# Editing a minibinder against a plant ENTH domain

The target was an ENTH domain-containing protein from Pentapetalae.

Target sequence: MAEIAQATKKFSECSIAMNVLWTRLKEIDKNWRYVYKALVVLEYLVAHGSERAVDDIVEHTYHISSLTKFEYVEPNGKDVGINVRKKAEHIVSLLNDKDRIQEVRDKASANRENQDLHP

Starting binder: PNFSLFGGASEEELDRALMNFVRYMDRFPREVEELAKKVKSKKDLKKFEKKVKKKQKKLAKKLDALLKFMD

Modelled complex:
């Protein structure tokens, strides 16, 4: 019984849901737009997600840090990889600053309450 | 200034789509925990794992839909 409970524990963690995002983030050479948009979703989760989701993102900062070196040039010669690199650098900077994370979350929460006060 | 990948949707539509995804993410662990409470045997564990994988696939579809919406 303890073995069954232990076996299910890893599936009930927030990380199982977050792993879907981390898997899409690994799409580096064919879907740079998806990688960029996944970073936008991660940034949104830092501001609006649960504390468990934020903790998971902080624990997996290395996934985002690896994208600060992301390289992709479109067939027309445009370096669109810089877009991924800049977004990744911004998010890593945010994730390394707990006070800034809380500030972003407080602002996001305040904005939602103001919108709710305007029926 | 022209790097926004959200130029095709209104700010309100994008924010709603993102928040809907966040709410789904927030409920996911609790829903899995409720399924886990029903596991009493190794056979139940296999059924549970299949249900969790189904939930993960649904989450992946919602993420893909969100990413395409932002296109």
């Amino acid at each position: 019984m303890a073995e069954i409970a232990q076996a299910t524990k890893k599936f009930s963690e927030c990380s199982i849901a977050m792993n879907v995002l981390w898997t899409r983030l690994k799409e580096i050479d064919k879907n740079w737009r998806y990688v960029y948009k996944a970073l936008v979703v991660l940034e949104y989760l830092v501001a609006h997600g649960s504390e468990r989701a934020v903790d998971d993102i902080v624990e997996h900062t290395y996934h985002i840090s690896s994208l600060t070196k992301f390289e992709y040039v479109e067939p027309n010669g445009k370096d669109v990889g810089i877009n991924v690199r800049k977004k990744a650098e911004h998010i890593v900077s945010l994730l390394n600053d707990k006070d800034r994370i809380q500030e972003v979350r407080d602002k996001a929460s305040a904005n939602r309450e103001n919108q709710d006060l305007h029926p | 200034p022209n790097f926004s990948l959200f130029g095709g949707a209104s700010e309100e539509e994008l924010d709603r789509a993102l928040m809907n995804f966040v709410r789904y993410m927030d409920r996911f662990p609790r829903e899995v925990e409720e399924l886990a409470k029903k596991v009493k045997s190794k056979k139940d564990l296999k059924k549970f794992e299949k249900k969790v994988k189904k939930k993960q696939k649904k989450l992946a579809k919602k993420l893909d839909a969100l990413l395409k919406f932002m296109d």

Every structure and outcome here came from computation, with no experiment behind it.

## L5M

We began in the binder's opening loop, where L5 rested against target Y36. With methionine there, predicted binding was stronger, and this became the working design. Yet M5 held no steady contact with the target. Binder D26 newly touched target G49, but the contacts offered no clear explanation for the gain.

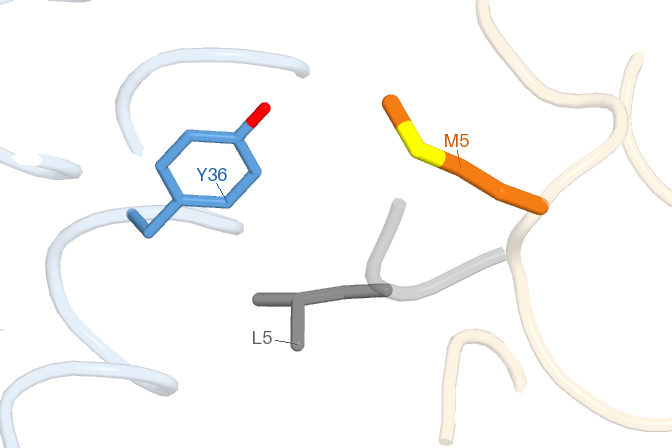
L5M near target Y36, with the old binder laid onto the new pose, the old side chain gray, the new one orange and target residues blue. Here and below, any dashes link polar atoms that lie close in one sampled model; the discussion ignores those that don't recur across predictions.

## D15E

In the binder's first helix, D15 hydrogen-bonded to target Y44, including through backbone. The calculation disfavored lengthening it to glutamate. E15 still touched and bonded to Y44, but the backbone bond disappeared, suggesting that the shorter acid fitted this geometry better.

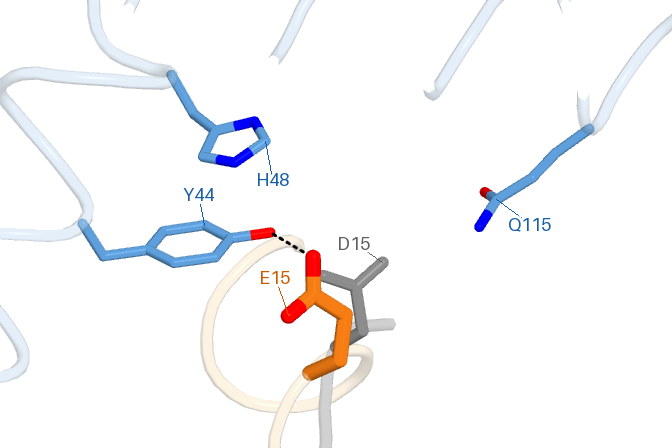
D15E with target Y44, H48 and Q115.

## L59F

L59, on the binder's second helix, lay against target A17 and V20. The phenylalanine version was expected to be a weaker binder. F59 kept those partners, while binder A60 lost target V20 and binder D26 lost packing against target G49 and S50. Perhaps the ring nudged the helices out of place.

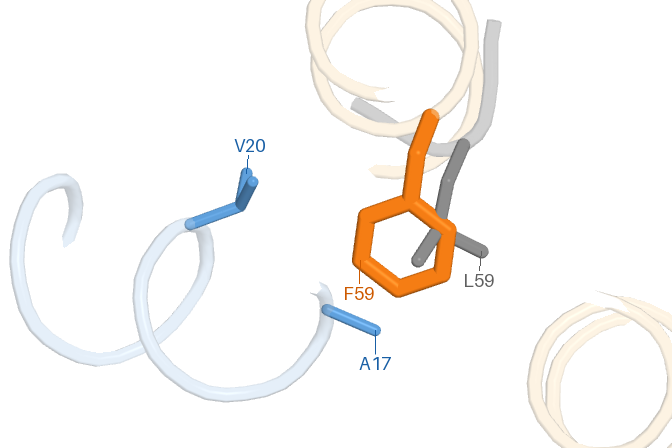
L59F with target A17 and V20.

## V39F

Binder V39 sat in the loop between the helices, touching target I4 and T8. Phenylalanine made predicted binding much weaker. The ring found no lasting partner, and binder F48 came away from target F11. The site probably could not accommodate such a bulky, rigid group.

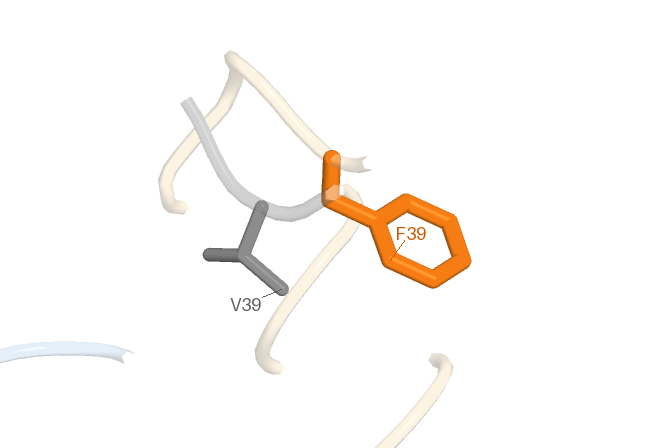
V39F, with the old binder laid onto the new pose.

## D26N

Binder D26, in the first helix, touched the target's G49–S50 loop and hydrogen-bonded to S50. Its neutral counterpart, asparagine, was disfavored. Only the bond to the S50 backbone survived, so the carboxylate may have been the better acceptor for this loop.

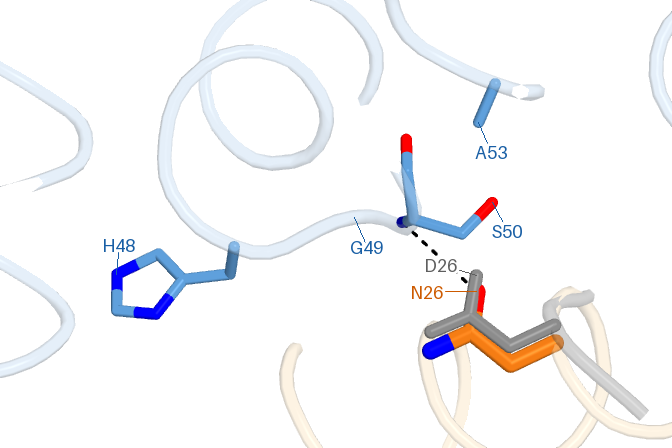
D26N with target H48, G49, S50 and A53.

## E49K

On the second helix, binder E49 leaned on target F11. Reversing its charge left predicted binding about the same, and the edit was not kept. Lysine touched F11 too, presumably because the contact depended on the hydrocarbon stem that both residues have.

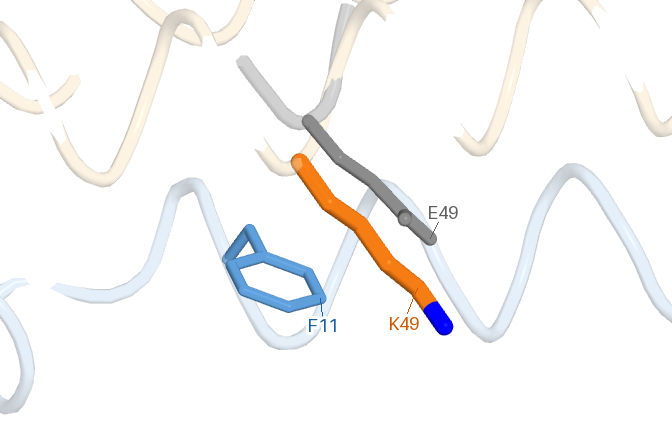
E49K with target F11.

## A60L

Farther along that helix, the binder's small A60 met target V20. With leucine, the design was expected to be a weaker binder. L60 touched target I16 instead, and the first helix lost contacts with target A17 and L45. The extra volume likely disturbed how both helices sat.

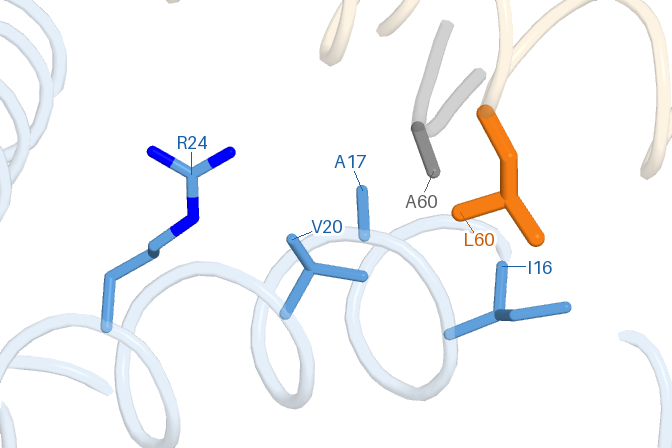
A60L with target I16, A17, V20 and R24.

## L18W

This step put tryptophan at the binder's first-helix L18, which nestled against target V41 and Y44. The calculation disfavored it. W18 also reached target V40, but the pose shifted, and binder D15 lost its hydrogen bonds to Y44. The large ring seemed to make room at its neighbors' expense.

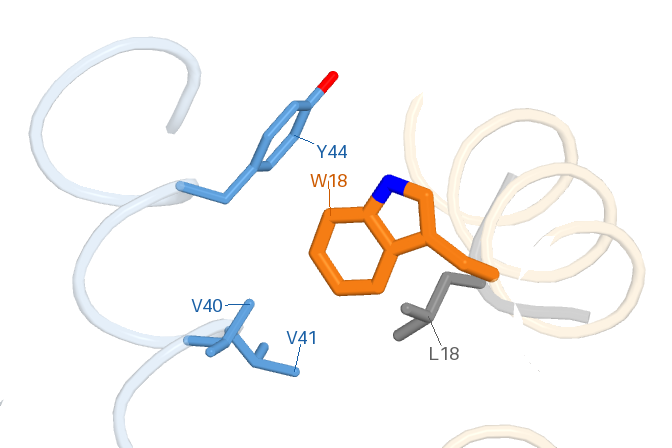
L18W with target V40, V41 and Y44, the old binder laid onto the new pose.

## P29F

Binder P29, within the first helix, touched target C14. Phenylalanine made little difference to predicted binding and was set aside. It added target A17, while binder V22 lost target L45 and H48, so gains and losses may have canceled.

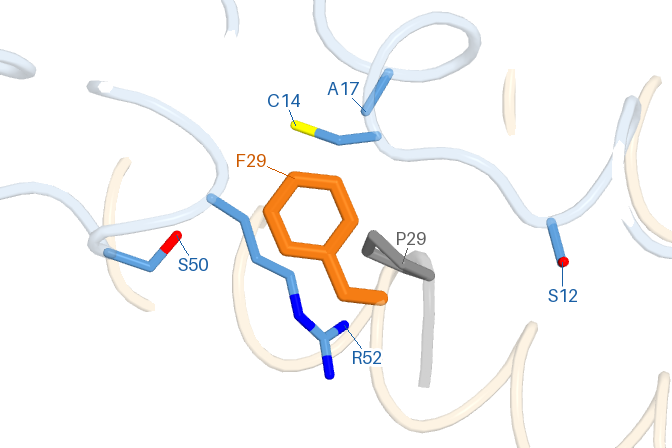
P29F with target S12, C14, A17, S50 and R52.

## L63Y

On the second helix, binder L63 covered a hydrophobic patch of target V20, L21 and V41. Tyrosine was neither favored nor disfavored, and leucine stayed. Y63 kept the whole patch and reached target R24, so an aromatic ring could apparently do the same job.

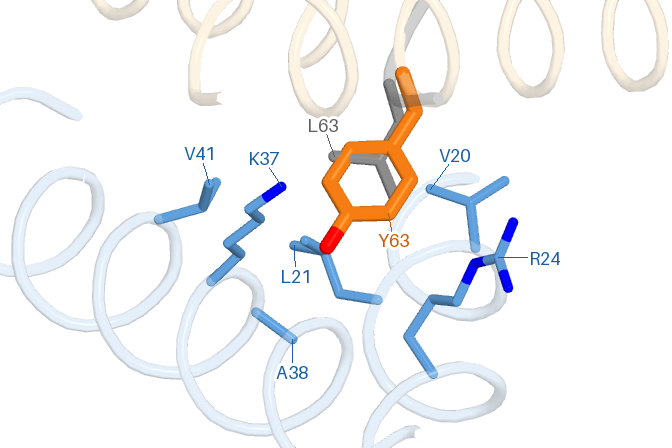
L63Y with target V20, L21, R24 and V41.

## E33D

Binder E33, on the first helix, touched target S12 and formed a salt bridge with target R52. Shortening it to aspartate left predicted binding essentially unchanged, so we still had E33. D33 gave up the bridge but hydrogen-bonded to S12, possibly an even trade.

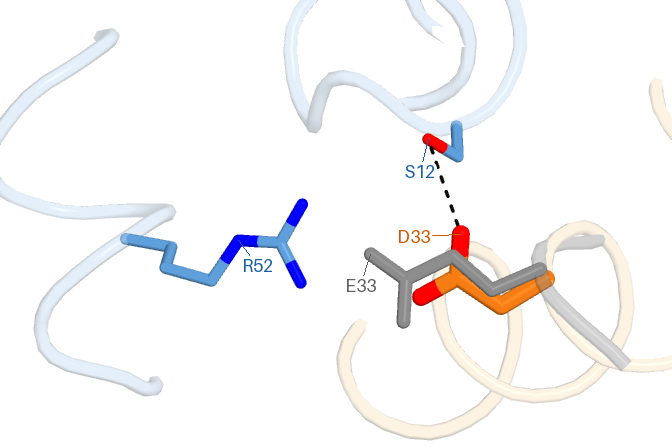
E33D with target S12 and R52.

## L18M

We returned to binder L18, beside target V41 and Y44, with methionine. The calculation showed no real preference, and the working design stood. Like tryptophan, M18 added target V40, but its flexible chain evidently fitted without shifting the pose.

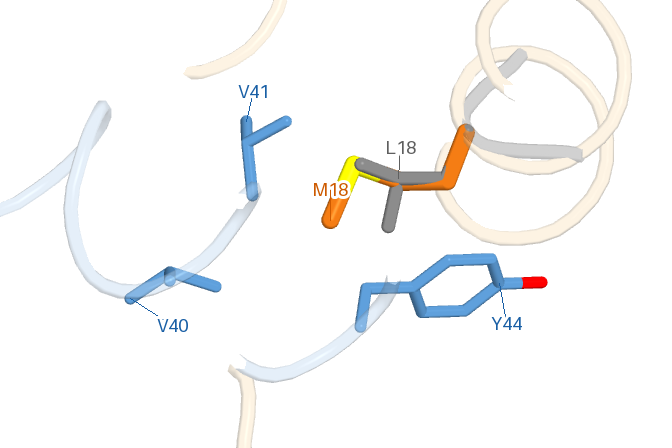
L18M with target V40, V41 and Y44.

## L63P

Next, proline replaced binder L63 over target V20, L21 and V41. Predicted binding was far weaker. P63 made no steady target contact, and contacts along the first helix suffered too. Proline probably both uncovered the patch and distorted the second helix, since it lacks a backbone NH.

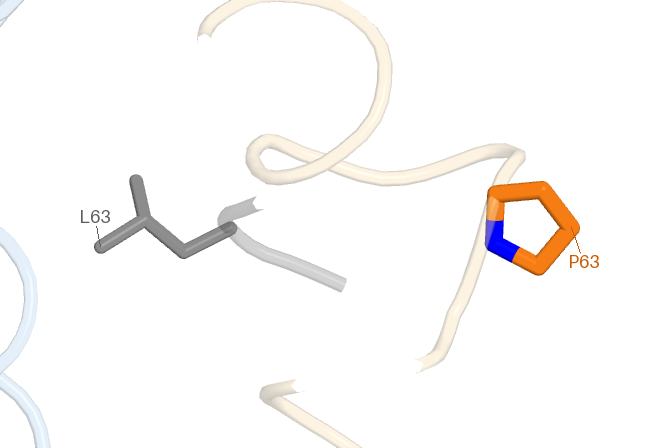
L63P, with the old binder laid onto the new pose.

## V39L

Back in the connecting loop, binder V39, against target I4 and T8, became leucine. Predicted binding hardly moved, and valine remained. L39 held both partners, which suggested room for a slightly larger aliphatic group where phenylalanine had not fitted.

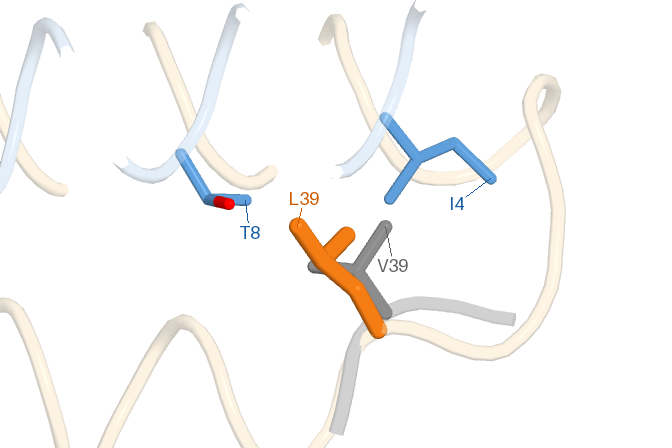
V39L with target I4 and T8.

## M25Q

In the first helix, binder M25 lay among target A17, M18 and L45. The glutamine variant was expected to be a weaker binder. Q25 exchanged that packing for a hydrogen bond to target S15, and binder F28 and P29 lost contacts as well. A polar bond was apparently poor compensation in these nonpolar surroundings.

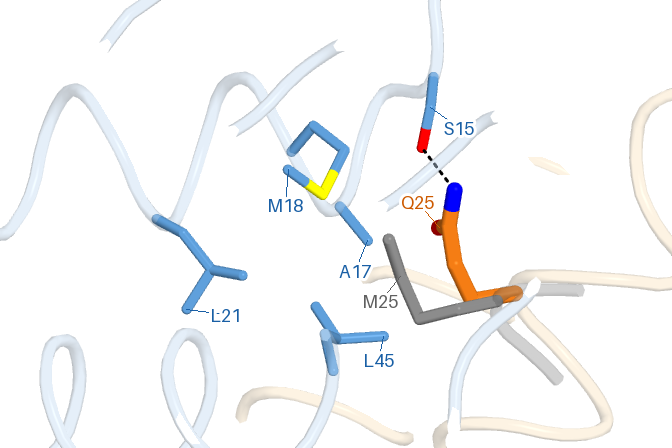
M25Q with target S15, A17, M18, L21 and L45.

## F28T

A turn along, binder F28 rested on target I16 and A17. With threonine, predicted binding was much the same, and the edit was not carried forward. T28 retained only A17, implying that the ring's contact with I16 contributed little.

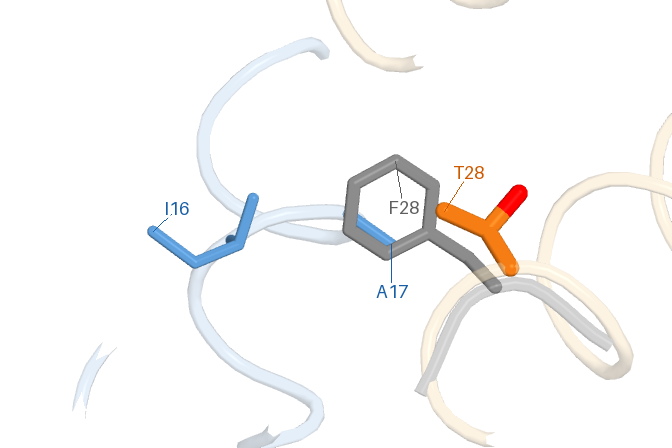
F28T with target I16 and A17.

## L63Q

Glutamine then took the place of binder L63 at the target's V20, L21 and V41 patch. The calculation strongly disfavored it. The complex could not be modelled with confidence, leaving no contacts to interpret. Since glutamine suits helices, the likely problem was its polar amide on a patch that leucine and tyrosine could both cover.

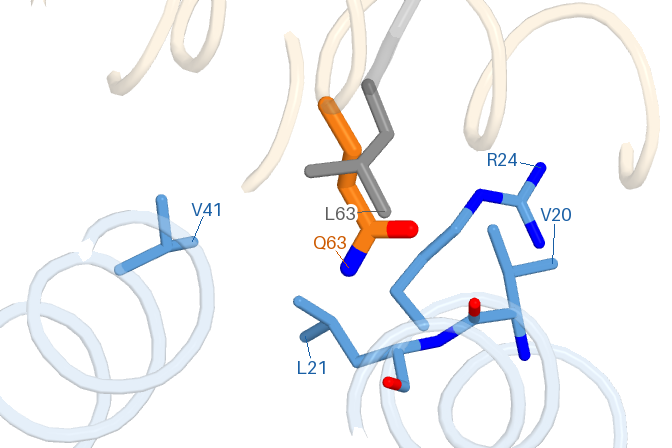
L63Q laid onto the earlier design's pose, with target V20, L21, R24 and V41.

## P29M

At binder P29, which touched target C14, this step introduced methionine. Predicted binding was stronger, and the edit joined the working design. M29 kept C14 and added target E13, which binder V32 now touched too, although binder E33 came close to its like charge. Removing a helical proline could not easily explain the gain alone, since phenylalanine had also done that. Methionine's flexible reach may have mattered.

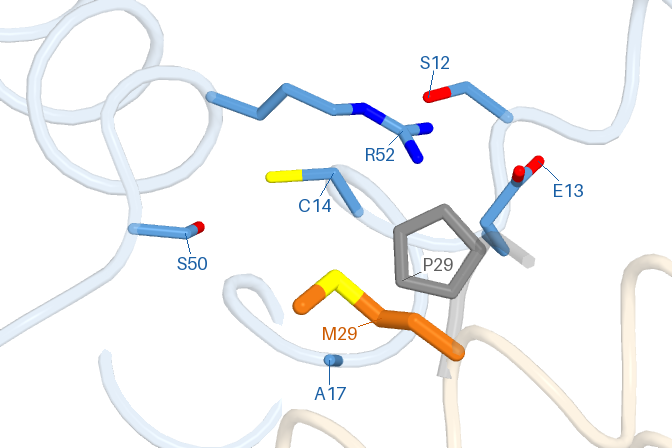
P29M with target S12, E13, C14, A17, S50 and R52.

## The resulting design

The best design carried L5M/P29M. It was expected to be a much stronger binder than the start, and its interface was modelled with confidence.

Final binder: PNFSMFGGASEEELDRALMNFVRYMDRFMREVEELAKKVKSKKDLKKFEKKVKKKQKKLAKKLDALLKFMD

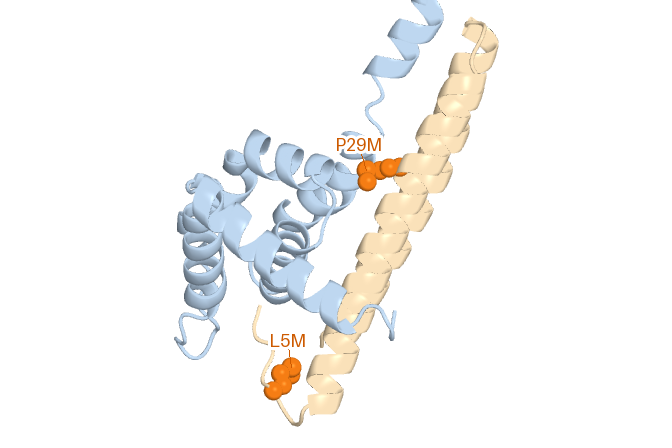
The whole final complex, with the target pale blue, the binder pale orange and the changed side chains as orange spheres.

## What this target wanted

The predictions favored hydrophobic side chains sized to their sites. Binder position 63 needed leucine or tyrosine over target V20, L21 and V41. Position 18 took leucine or methionine against target V41 and Y44, and position 39 took valine or leucine against target I4 and T8. Methionine was favored at binder 25, near target L45, at 29, near target E13 and C14, and, for unclear reasons, at 5.

Among polar contacts, aspartate was preferred at binder 15, for target Y44, and at 26, although its bonds to target S50 were not evident in the final model. Binder D64, L67 and M70 also engaged the target, around R24 and K37, but went untested. Binder positions 28, 33 and 49 tolerated the edits tried.

The calculations argued against bulky rings at binder 18, 39 and 59, leucine at 60, glutamine at 25 or 63, and proline at 63. They favored covering the target's nonpolar surface without crowding the contacts next door.